# Editing a minibinder against 3-methyl-2-oxobutanoate hydroxymethyltransferase

The target is 3-methyl-2-oxobutanoate hydroxymethyltransferase from Flavobacteriaceae, and the sequence used here may be one domain of it.

Target sequence: MQRFIFYLTVLLSSTMMAQESAELDAEQTIKTFFEGFHKGDTTLMKSVMMDKVLMQTVYKTQEGKDVLVTDEPGKLITAVATRPADQKWEEKILGYSVQVDGNMANVWTPYEFWFNGNFSHCGVNSFQLFHDNGTWKIIYLIDTRRRQGCQD

The site combines a helix, nearby loops and several strands. A 64-residue minibinder faces it with two helices and their connecting loop.

Starting binder: QTEAEYKAEQYALARRIYDQYIDLYEEHKDDEDNPPYTYEGIMAAFEMLLTMLGIDVEEALAQL

Computed backbone of the complex, before any changes:
């Protein structure tokens, strides 16, 4: 009975550590993406992305129309690579909520976007990740944006 | 601030950004020792920034 309880306790502890490690690694993957975005380091951004990442944005117009925008593959990378030197793009991440199921993860990030030190908008990023043979990679991003109902 | 004033500020911002990207294109379009800046590539980058700023791309382009 004591050896069975010991083995069960060790197995349960190892499972909790594996899940927590996967969650922290998924979160770090997104932090690395934003480090690259803020620095203009497209090599760093691509290091945590699959080759063809679908990126979408949804918002509501002032007239109340729902809009979905789908970016051409590589458009964000091109935009970061050609960013004028005197522009400051700042995605302020307000939090990370992570869900992991095996080799899939979602990272939910409320955010504010600031341009040249001025508040632009807020929203949420929803990142989908795939664990590609030991490494988390972004495979899909969709975000919302709004000016109202923001914090601050 | 009224919605009209906000929209006018957003269009003014979009025009200033547009001028930066056009200047970047004109400065670099003939560079052969780096990946060339194409008009299409620069405009895609400009439109991506407008999208990130929450500025309606079609409406902003119509104002330029």
């Amino acid at each position: 009975m004591q050896r069975f309880i010991f083995y069960l306790t060790v197995l349960l502890s190892s499972t909790m550590m594996a899940q927590e490690s996967a969650e922290l690694d998924a979160e770090q993957t997104i932090k690395t993406f934003f480090e690259g975005f803020h620095k203009g380091d497209t090599t760093l951004m691509k290091s945590v992305m699959m080759d063809k990442v679908l990126m979408q944005t949804v918002y509501k117009t002032q007239e109340g129309k729902d809009v979905l925008v789908t970016d051409e593959p590589g458009k964000l990378i091109t935009a970061v690579a050609t960013r004028p030197a005197d522009q400051k793009w700042e995605e302020k991440i307000l939090g990370y909520s992570v869900q992991v199921d095996g080799n899939m993860a979602n990272v939910w990030t409320p955010y504010e976007f600031w341009f040249n030190g001025n508040f632009s908008h807020c929203g949420v990023n929803s990142f989908q990740l795939f664990h590609d043979n030991g490494t988390w990679k972004i495979i899909y991003l969709i975000d919302t944006r709004r000016r109202q109902g923001c914090q601050d | 601030q009224t919605e009209a004033e906000y929209k006018a500020e957003q269009y003014a911002l979009a025009r200033r950004i547009y001028d930066q990207y056009i200047d970047l294109y004109e400065e670099h379009k003939d560079d052969e020792d780096n990946p060339p800046y194409t008009y299409e590539g620069i405009m895609a980058a400009f439109e991506m920034l407008l999208t990130m700023l929450g500025i309606d791309v079609e409406e902003a382009l119509a104002q330029l």

Binder helix 1 lays I17 against target F115, and Q20 and Y21 against target P84, while E3 and Y6 reach target R147. Binder L24, Y37 and I42 gather around target T82. On helix 2, M48 rests on target D71, K75, L76 and A79, and L49, M52 and L53 cover the aromatic patch of target W89, F113 and F115.

All structures and outcomes here are computed predictions of the interface, and none has been tested by experiment. Below, residues belong to the binder unless marked as the target's.

## L13F

Does L13F raise, lower or preserve predicted binding? It lowers it sharply.

L13, on helix 1, only grazes target F115. With phenylalanine there, the binder has no reliable placement on the target. The rigid ring may need more room than this edge of the interface offers, though no contacts are available to confirm a clash. L13 stays.

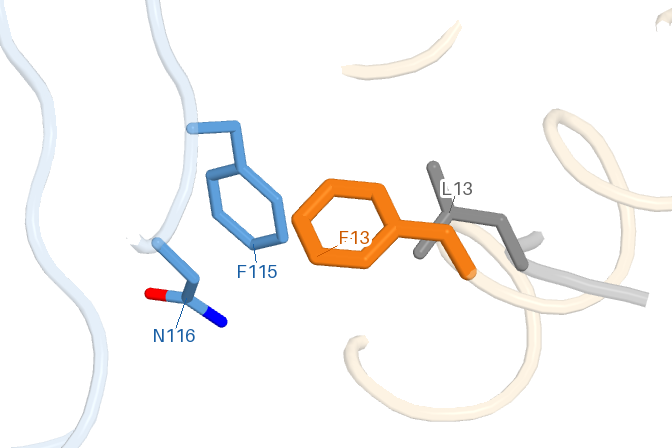
L13F laid onto the earlier design's pose near target F115 and N116, with the old side chain gray, the new one orange and target residues blue. Only one of the repeated predictions is pictured each time, with dashes for its possible hydrogen bonds; the text goes by what most predictions agree on, which may be fewer bonds.

## Y37F

Would the Y37F candidate lose grip on the target? No, its grip is predicted to tighten, and it becomes the best design so far.

This loop residue lies against target T82 both before and after the edit, which removes only the hydroxyl. The contacts therefore do not explain the gain. One possibility is that the ring does the useful packing, while the hydroxyl gives up water without finding a partner.

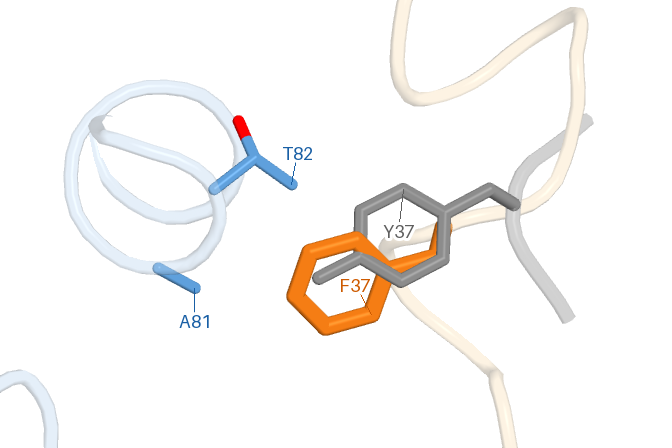
Y37F beside target A81 and T82.

## I17Y

Is I17Y worth keeping for binding purposes? No, predicted binding declines steeply, so I17 stays.

Like isoleucine, tyrosine at this helix 1 position contacts target F115. It also reaches target D86 and Q87 and hydrogen-bonds to target N116, while L13 and A44 gain packing. However, Q20 loses its hydrogen bonds to target D86 and Q87, and Y21 loses its bond to target Q87. The large ring seems to disrupt a polar network that is worth more than the added contacts.

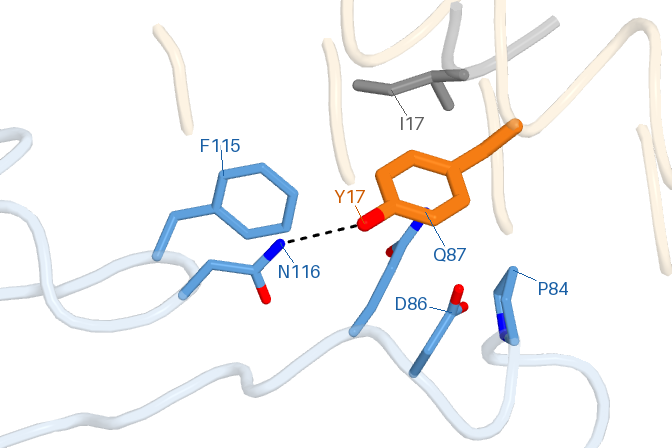
I17Y among target P84, D86, Q87, F115 and N116.

## A45G and T51D

Is the candidate with A45G and T51D worth synthesizing for tighter binding? No, it is expected to bind far worse and is set aside.

On helix 2, A45 sits against target A79, and T51 makes a backbone hydrogen bond to target R145. The edited binder finds no dependable pose. Glycine and aspartate both tend to weaken helices, which could outweigh any attraction between aspartate and the nearby arginine, but neither edit can be blamed alone.

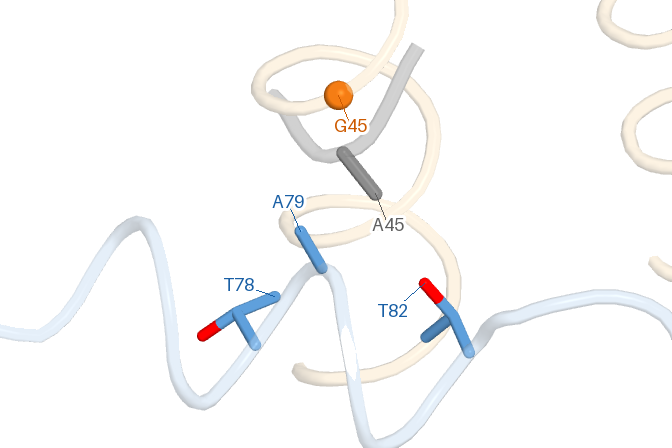
A45G laid onto the earlier design's pose, with target T78, A79 and T82.

## L24G and F37W

Are L24G and F37W a gain or a loss for binding? They are a large predicted loss, and neither is kept.

In the best design so far, L24 on helix 1 meets target P84, and F37 in the loop meets target T82. The candidate yields no convincing complex. Glycine removes a nonpolar side chain and tryptophan enlarges another, so lost packing, a looser helix or crowding could each contribute.

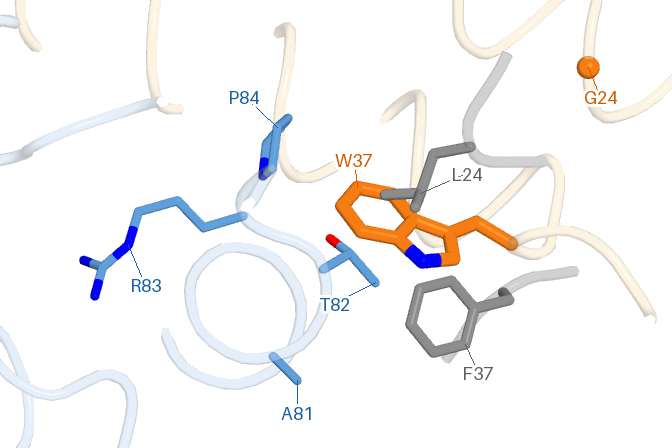
F37W and L24G near target A81, T82, R83 and P84.

## I17E, A44G and M52Q

Do I17E, A44G and M52Q raise, lower or preserve binding? They lower it greatly in the prediction and are dropped.

Beforehand, I17 contacts target F115 and A44 brushes target K75. M52 nestles among the target's F37, W89 and F113, with a backbone hydrogen bond to target H121. No trustworthy pose remains afterward. A charge beside an aromatic surface is a plausible cost, as is glycine within helix 2, but the effects cannot be separated.

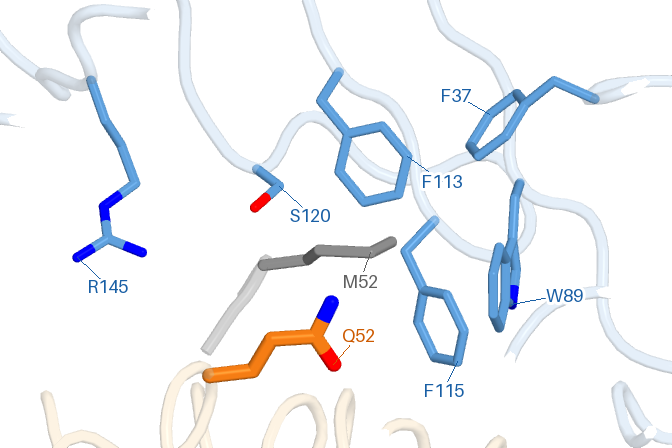
M52Q laid onto the earlier design's pose, with the target's F37, W89, F113 and F115.

## Y21M and L49K

Would the binder lose grip with Y21M and L49K? Yes, its modelled grip loosens drastically, so both original residues stay.

Y21 on helix 1 leans on target P84 and hydrogen-bonds to target Q87, while L49 on helix 2 covers target W89 and F115. The candidate cannot be placed with confidence. Methionine lacks tyrosine's ring and hydroxyl, and lysine brings a charge to a nonpolar patch. Either could be responsible.

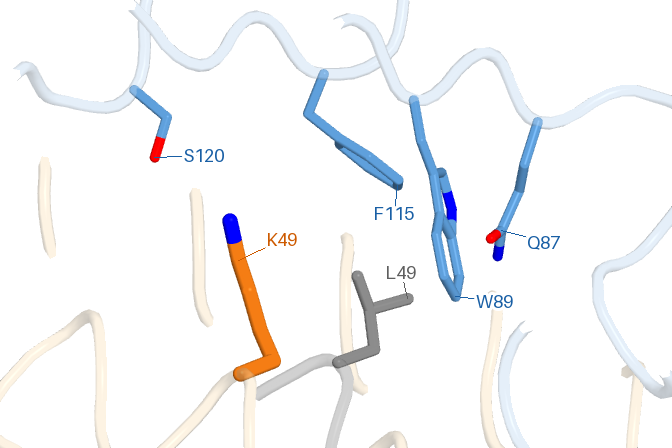
L49K laid onto the earlier design's pose, with target Q87, W89, F115 and S120.

## P36N, F37T and A45Y

Are P36N, F37T and A45Y worth adopting? No, predicted binding declines with them.

In the loop, N36 keeps proline's contact with target T82, but T37 loses the one its ring made. On helix 2, Y45 reaches target T78 as well as target A79. P35 and Q20 gain packing, while I42 leaves target T82 and Y21 loses its hydrogen bond to target Q87. Poorer nonpolar cover around target T82 may account for the decline.

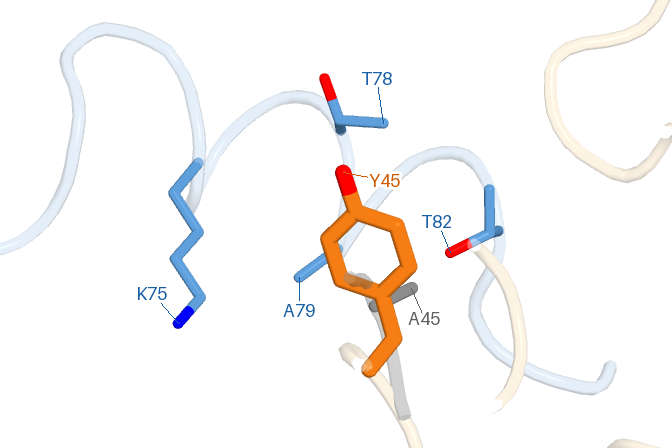
A45Y facing target K75, T78, A79 and T82.

## Y6F and M52Q

Is the candidate with Y6F and M52Q worth making for tighter binding? Probably not, as predicted binding looks about the same. It is not carried forward.

On helix 1, F6 loses tyrosine's hydrogen bond and packing with target R147. Q52 leaves the aromatic patch for target R145 but retains the backbone hydrogen bond to target H121. Y21 and T51 also lose hydrogen bonds. These lost contacts appear dispensable or compensated, which suggests that M52Q alone does not explain the earlier loss with I17E and A44G.

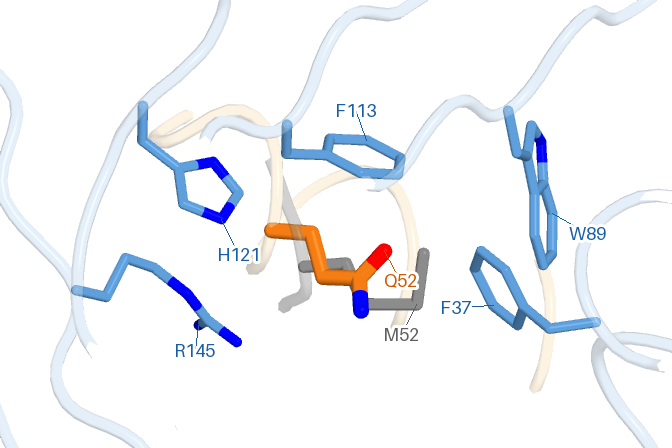
M52Q with the target's F37, W89, F113, H121 and R145.

## L24F

Is L24F a gain or a loss for binding? It is a predicted loss, and L24 stays.

Leucine rests on target P84, whereas phenylalanine contacts target T82 instead. The ring may be too bulky to settle against the proline, so it trades that contact for a spot that binder F37 and I42 already cover.

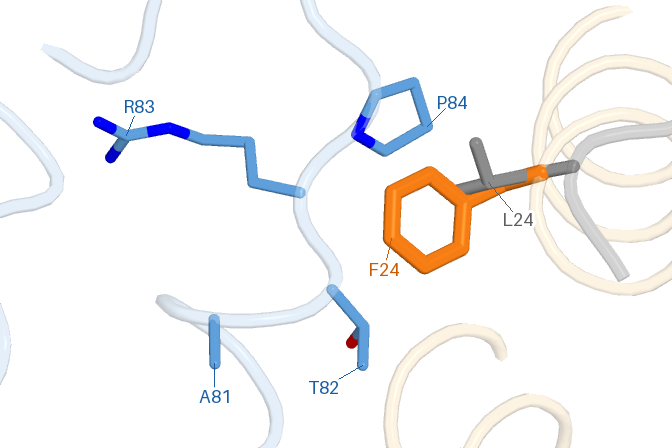
L24F beside target A81, T82, R83 and P84.

## Y6F, I17V and F37M

Do Y6F, I17V and F37M raise, lower or preserve predicted binding? They lower it severely, and none is kept.

The original residues contact target R147, F115 and T82, respectively, and the candidate has no well-defined pose. Because Y6F is tolerated alongside M52Q, suspicion falls more on the shorter side chain at 17, the missing ring at 37, or their combination.

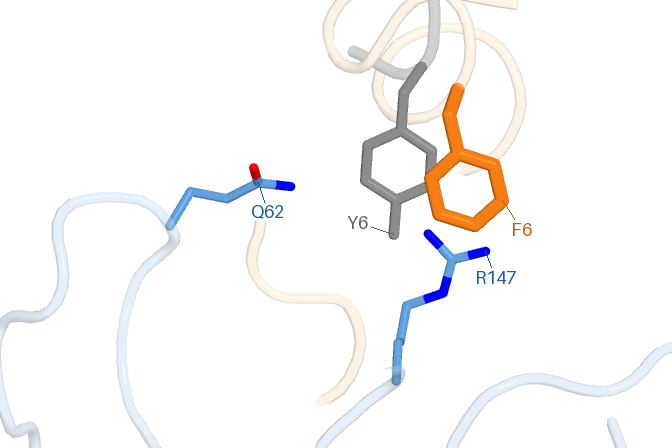
Y6F laid onto the earlier design's pose, near target Q62 and R147.

## T38S and M48F

Would T38S and M48F loosen the binder's grip? No, it is expected to tighten, making this the best design so far.

Loop position 38 has no lasting target contact with either side chain. On helix 2, F48 keeps methionine's contacts with target K75, L76 and A79 but not target D71. M52 gains packing against target R145, while A45 eases off target A79 and Y21 loses its bond to target Q87. A rigid ring may suit the nonpolar face of the target helix, including the lysine's carbon chain, although T38S could also help indirectly.

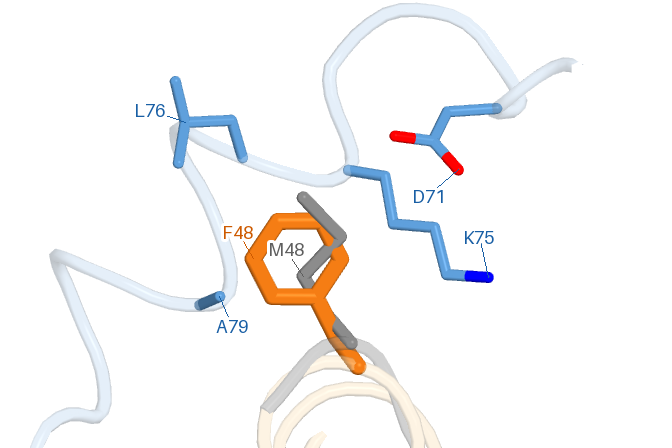
M48F with target D71, K75, L76 and A79.

## Q10R, I17K and L53A

Would Q10R, I17K and L53A be worth keeping? No, computed binding falls a long way.

Q10 on helix 1 has no consistent target partner, but I17 meets target F115, and L53 on helix 2 meets target F113 and F115. No credible bound arrangement emerges after the edits. Adding a charge at 17 while trimming 53 plausibly strips nonpolar cover from target F115, though no edit is isolated.

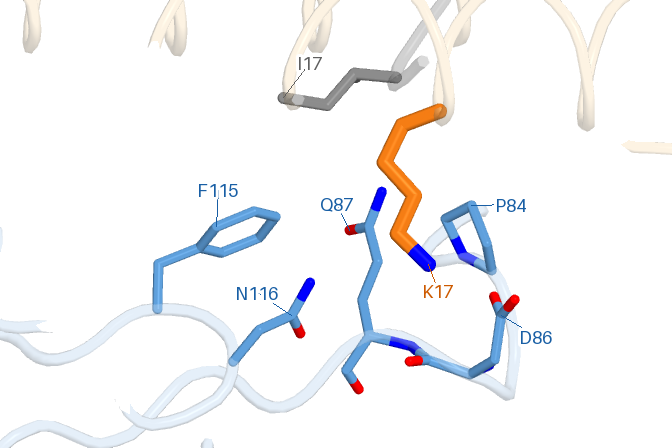
I17K laid onto the earlier design's pose, near target D86, Q87 and F115.

## E3S, I17L and M52V

Does the candidate with E3S, I17L and M52V merit synthesis for tighter binding? Probably not, since modelled binding hardly moves. The best design so far stands.

On helix 1, S3 gives up a faint contact with target Q62, and L17 preserves the packing on target F115. V52 loses target W89 and R145 but holds target F113, with backbone hydrogen bonds to target H121 and R147. Y21 regains its bond to target Q87, while Y6 leaves target R147 and L24 leaves target P84. Leucine, matching isoleucine in size and character, seems acceptable at 17.

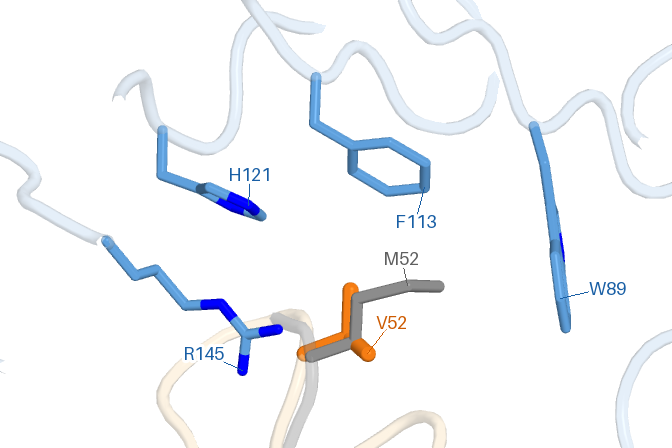
M52V with target W89, F113, H121 and R145.

## L24V, P36V and A45G

Do L24V, P36V and A45G amount to a gain or a loss? They are a predicted gain, and all three enter the best design so far.

V24 maintains the contact with target P84. Where P36 only skims target T82, V36 settles against target T78 and A81. Position 45 stays in marginal contact with target A79 and T82. Y6 lets go of target R147, and L53 of target F113. The new nonpolar packing from the loop is a plausible source of the gain, but the credit belongs to the set. Glycine at 45 is evidently tolerable here, unlike in the candidate with T51D.

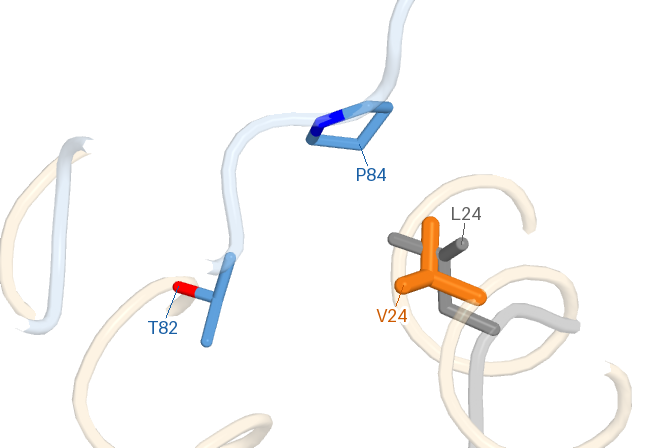
L24V beside target T82 and P84.

## I17V, G45N and L49V

Do I17V, G45N and L49V raise, lower or preserve binding? They are predicted to lower it and are not retained.

N45 turns a marginal position into a busy one, hydrogen-bonding to target K75, T78 and T82. V17 still touches target F115, and V49 still touches target W89 and F115. Y6, Q20 and A44 gain contacts, but V36 loses target A81 and L53 loses a backbone hydrogen bond to target R147. The shorter valines may fit the aromatic patch less snugly, and asparagine's bonds may not repay the cost of shedding water.

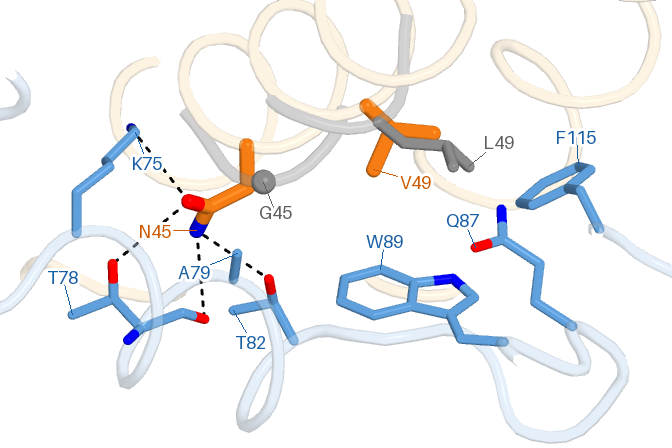
G45N and L49V with target K75, T78, T82, W89 and F115.

## I22M and A44T

Would the binder lose grip with I22M and A44T? No, its predicted grip stays about the same, and the edits are not carried forward.

Position 22 on helix 1 makes no persistent target contact either way. On helix 2, T44 turns alanine's glancing touch of target T78 into fuller packing, apparently too small a change to matter.

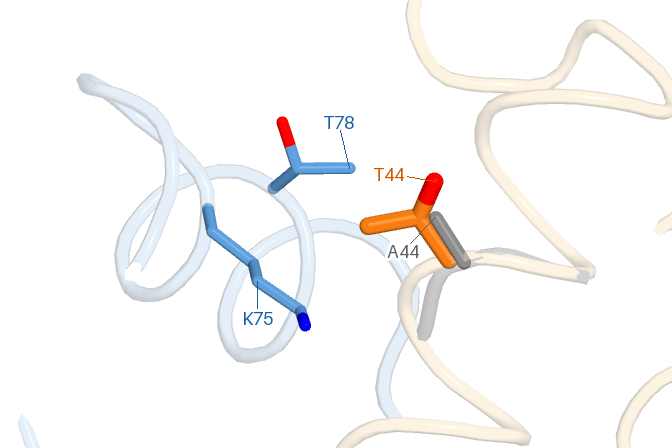
A44T beside target K75 and T78.

## What this target wants from a binder

The best design overall carries L24V, P36V, Y37F, T38S, A45G and M48F. It has a confidently modelled interface and is predicted to bind far better than the starting binder.

Final binder: QTEAEYKAEQYALARRIYDQYIDVYEEHKDDEDNPVFSYEGIMAGFEFLLTMLGIDVEEALAQL

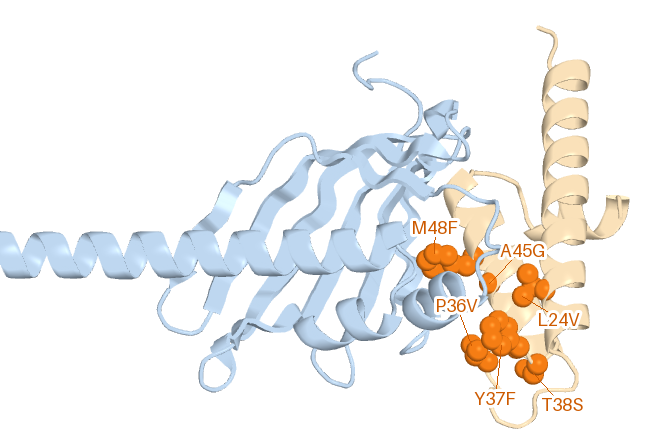
The final complex, with the target pale blue, the binder pale orange and side chains that differ from the start as orange spheres.

The predictions favor medium-sized nonpolar side chains over target W89, F113 and F115: isoleucine or leucine at binder position 17, and leucine at 49 and 53. Position 52 looks more forgiving, since methionine, glutamine and valine can each keep the backbone hydrogen bond to target H121.

Along the target helix, they favor F48 against target K75, L76 and A79, V36 against target T78 and A81, and F37 with I42 around target T82. Of the retained edits, only Y37F shows its benefit in isolation. At the target loop, they favor Y21 and valine or leucine at 24 against target P84, with Q20 hydrogen-bonding to target D86 and Q87. The contacts that E3 and Y6 make with target R147 appear optional.

The predictions argue most directly against the aromatic replacements at 13, 17 and 24. With less certainty, because the edits come in groups, they also disfavor charges at 17 or 49, shortening those residues to valine, and replacing binder F37. Extra hydrogen bonds do not reliably improve predicted binding at this site, where nonpolar side chains of fitting size seem to matter more.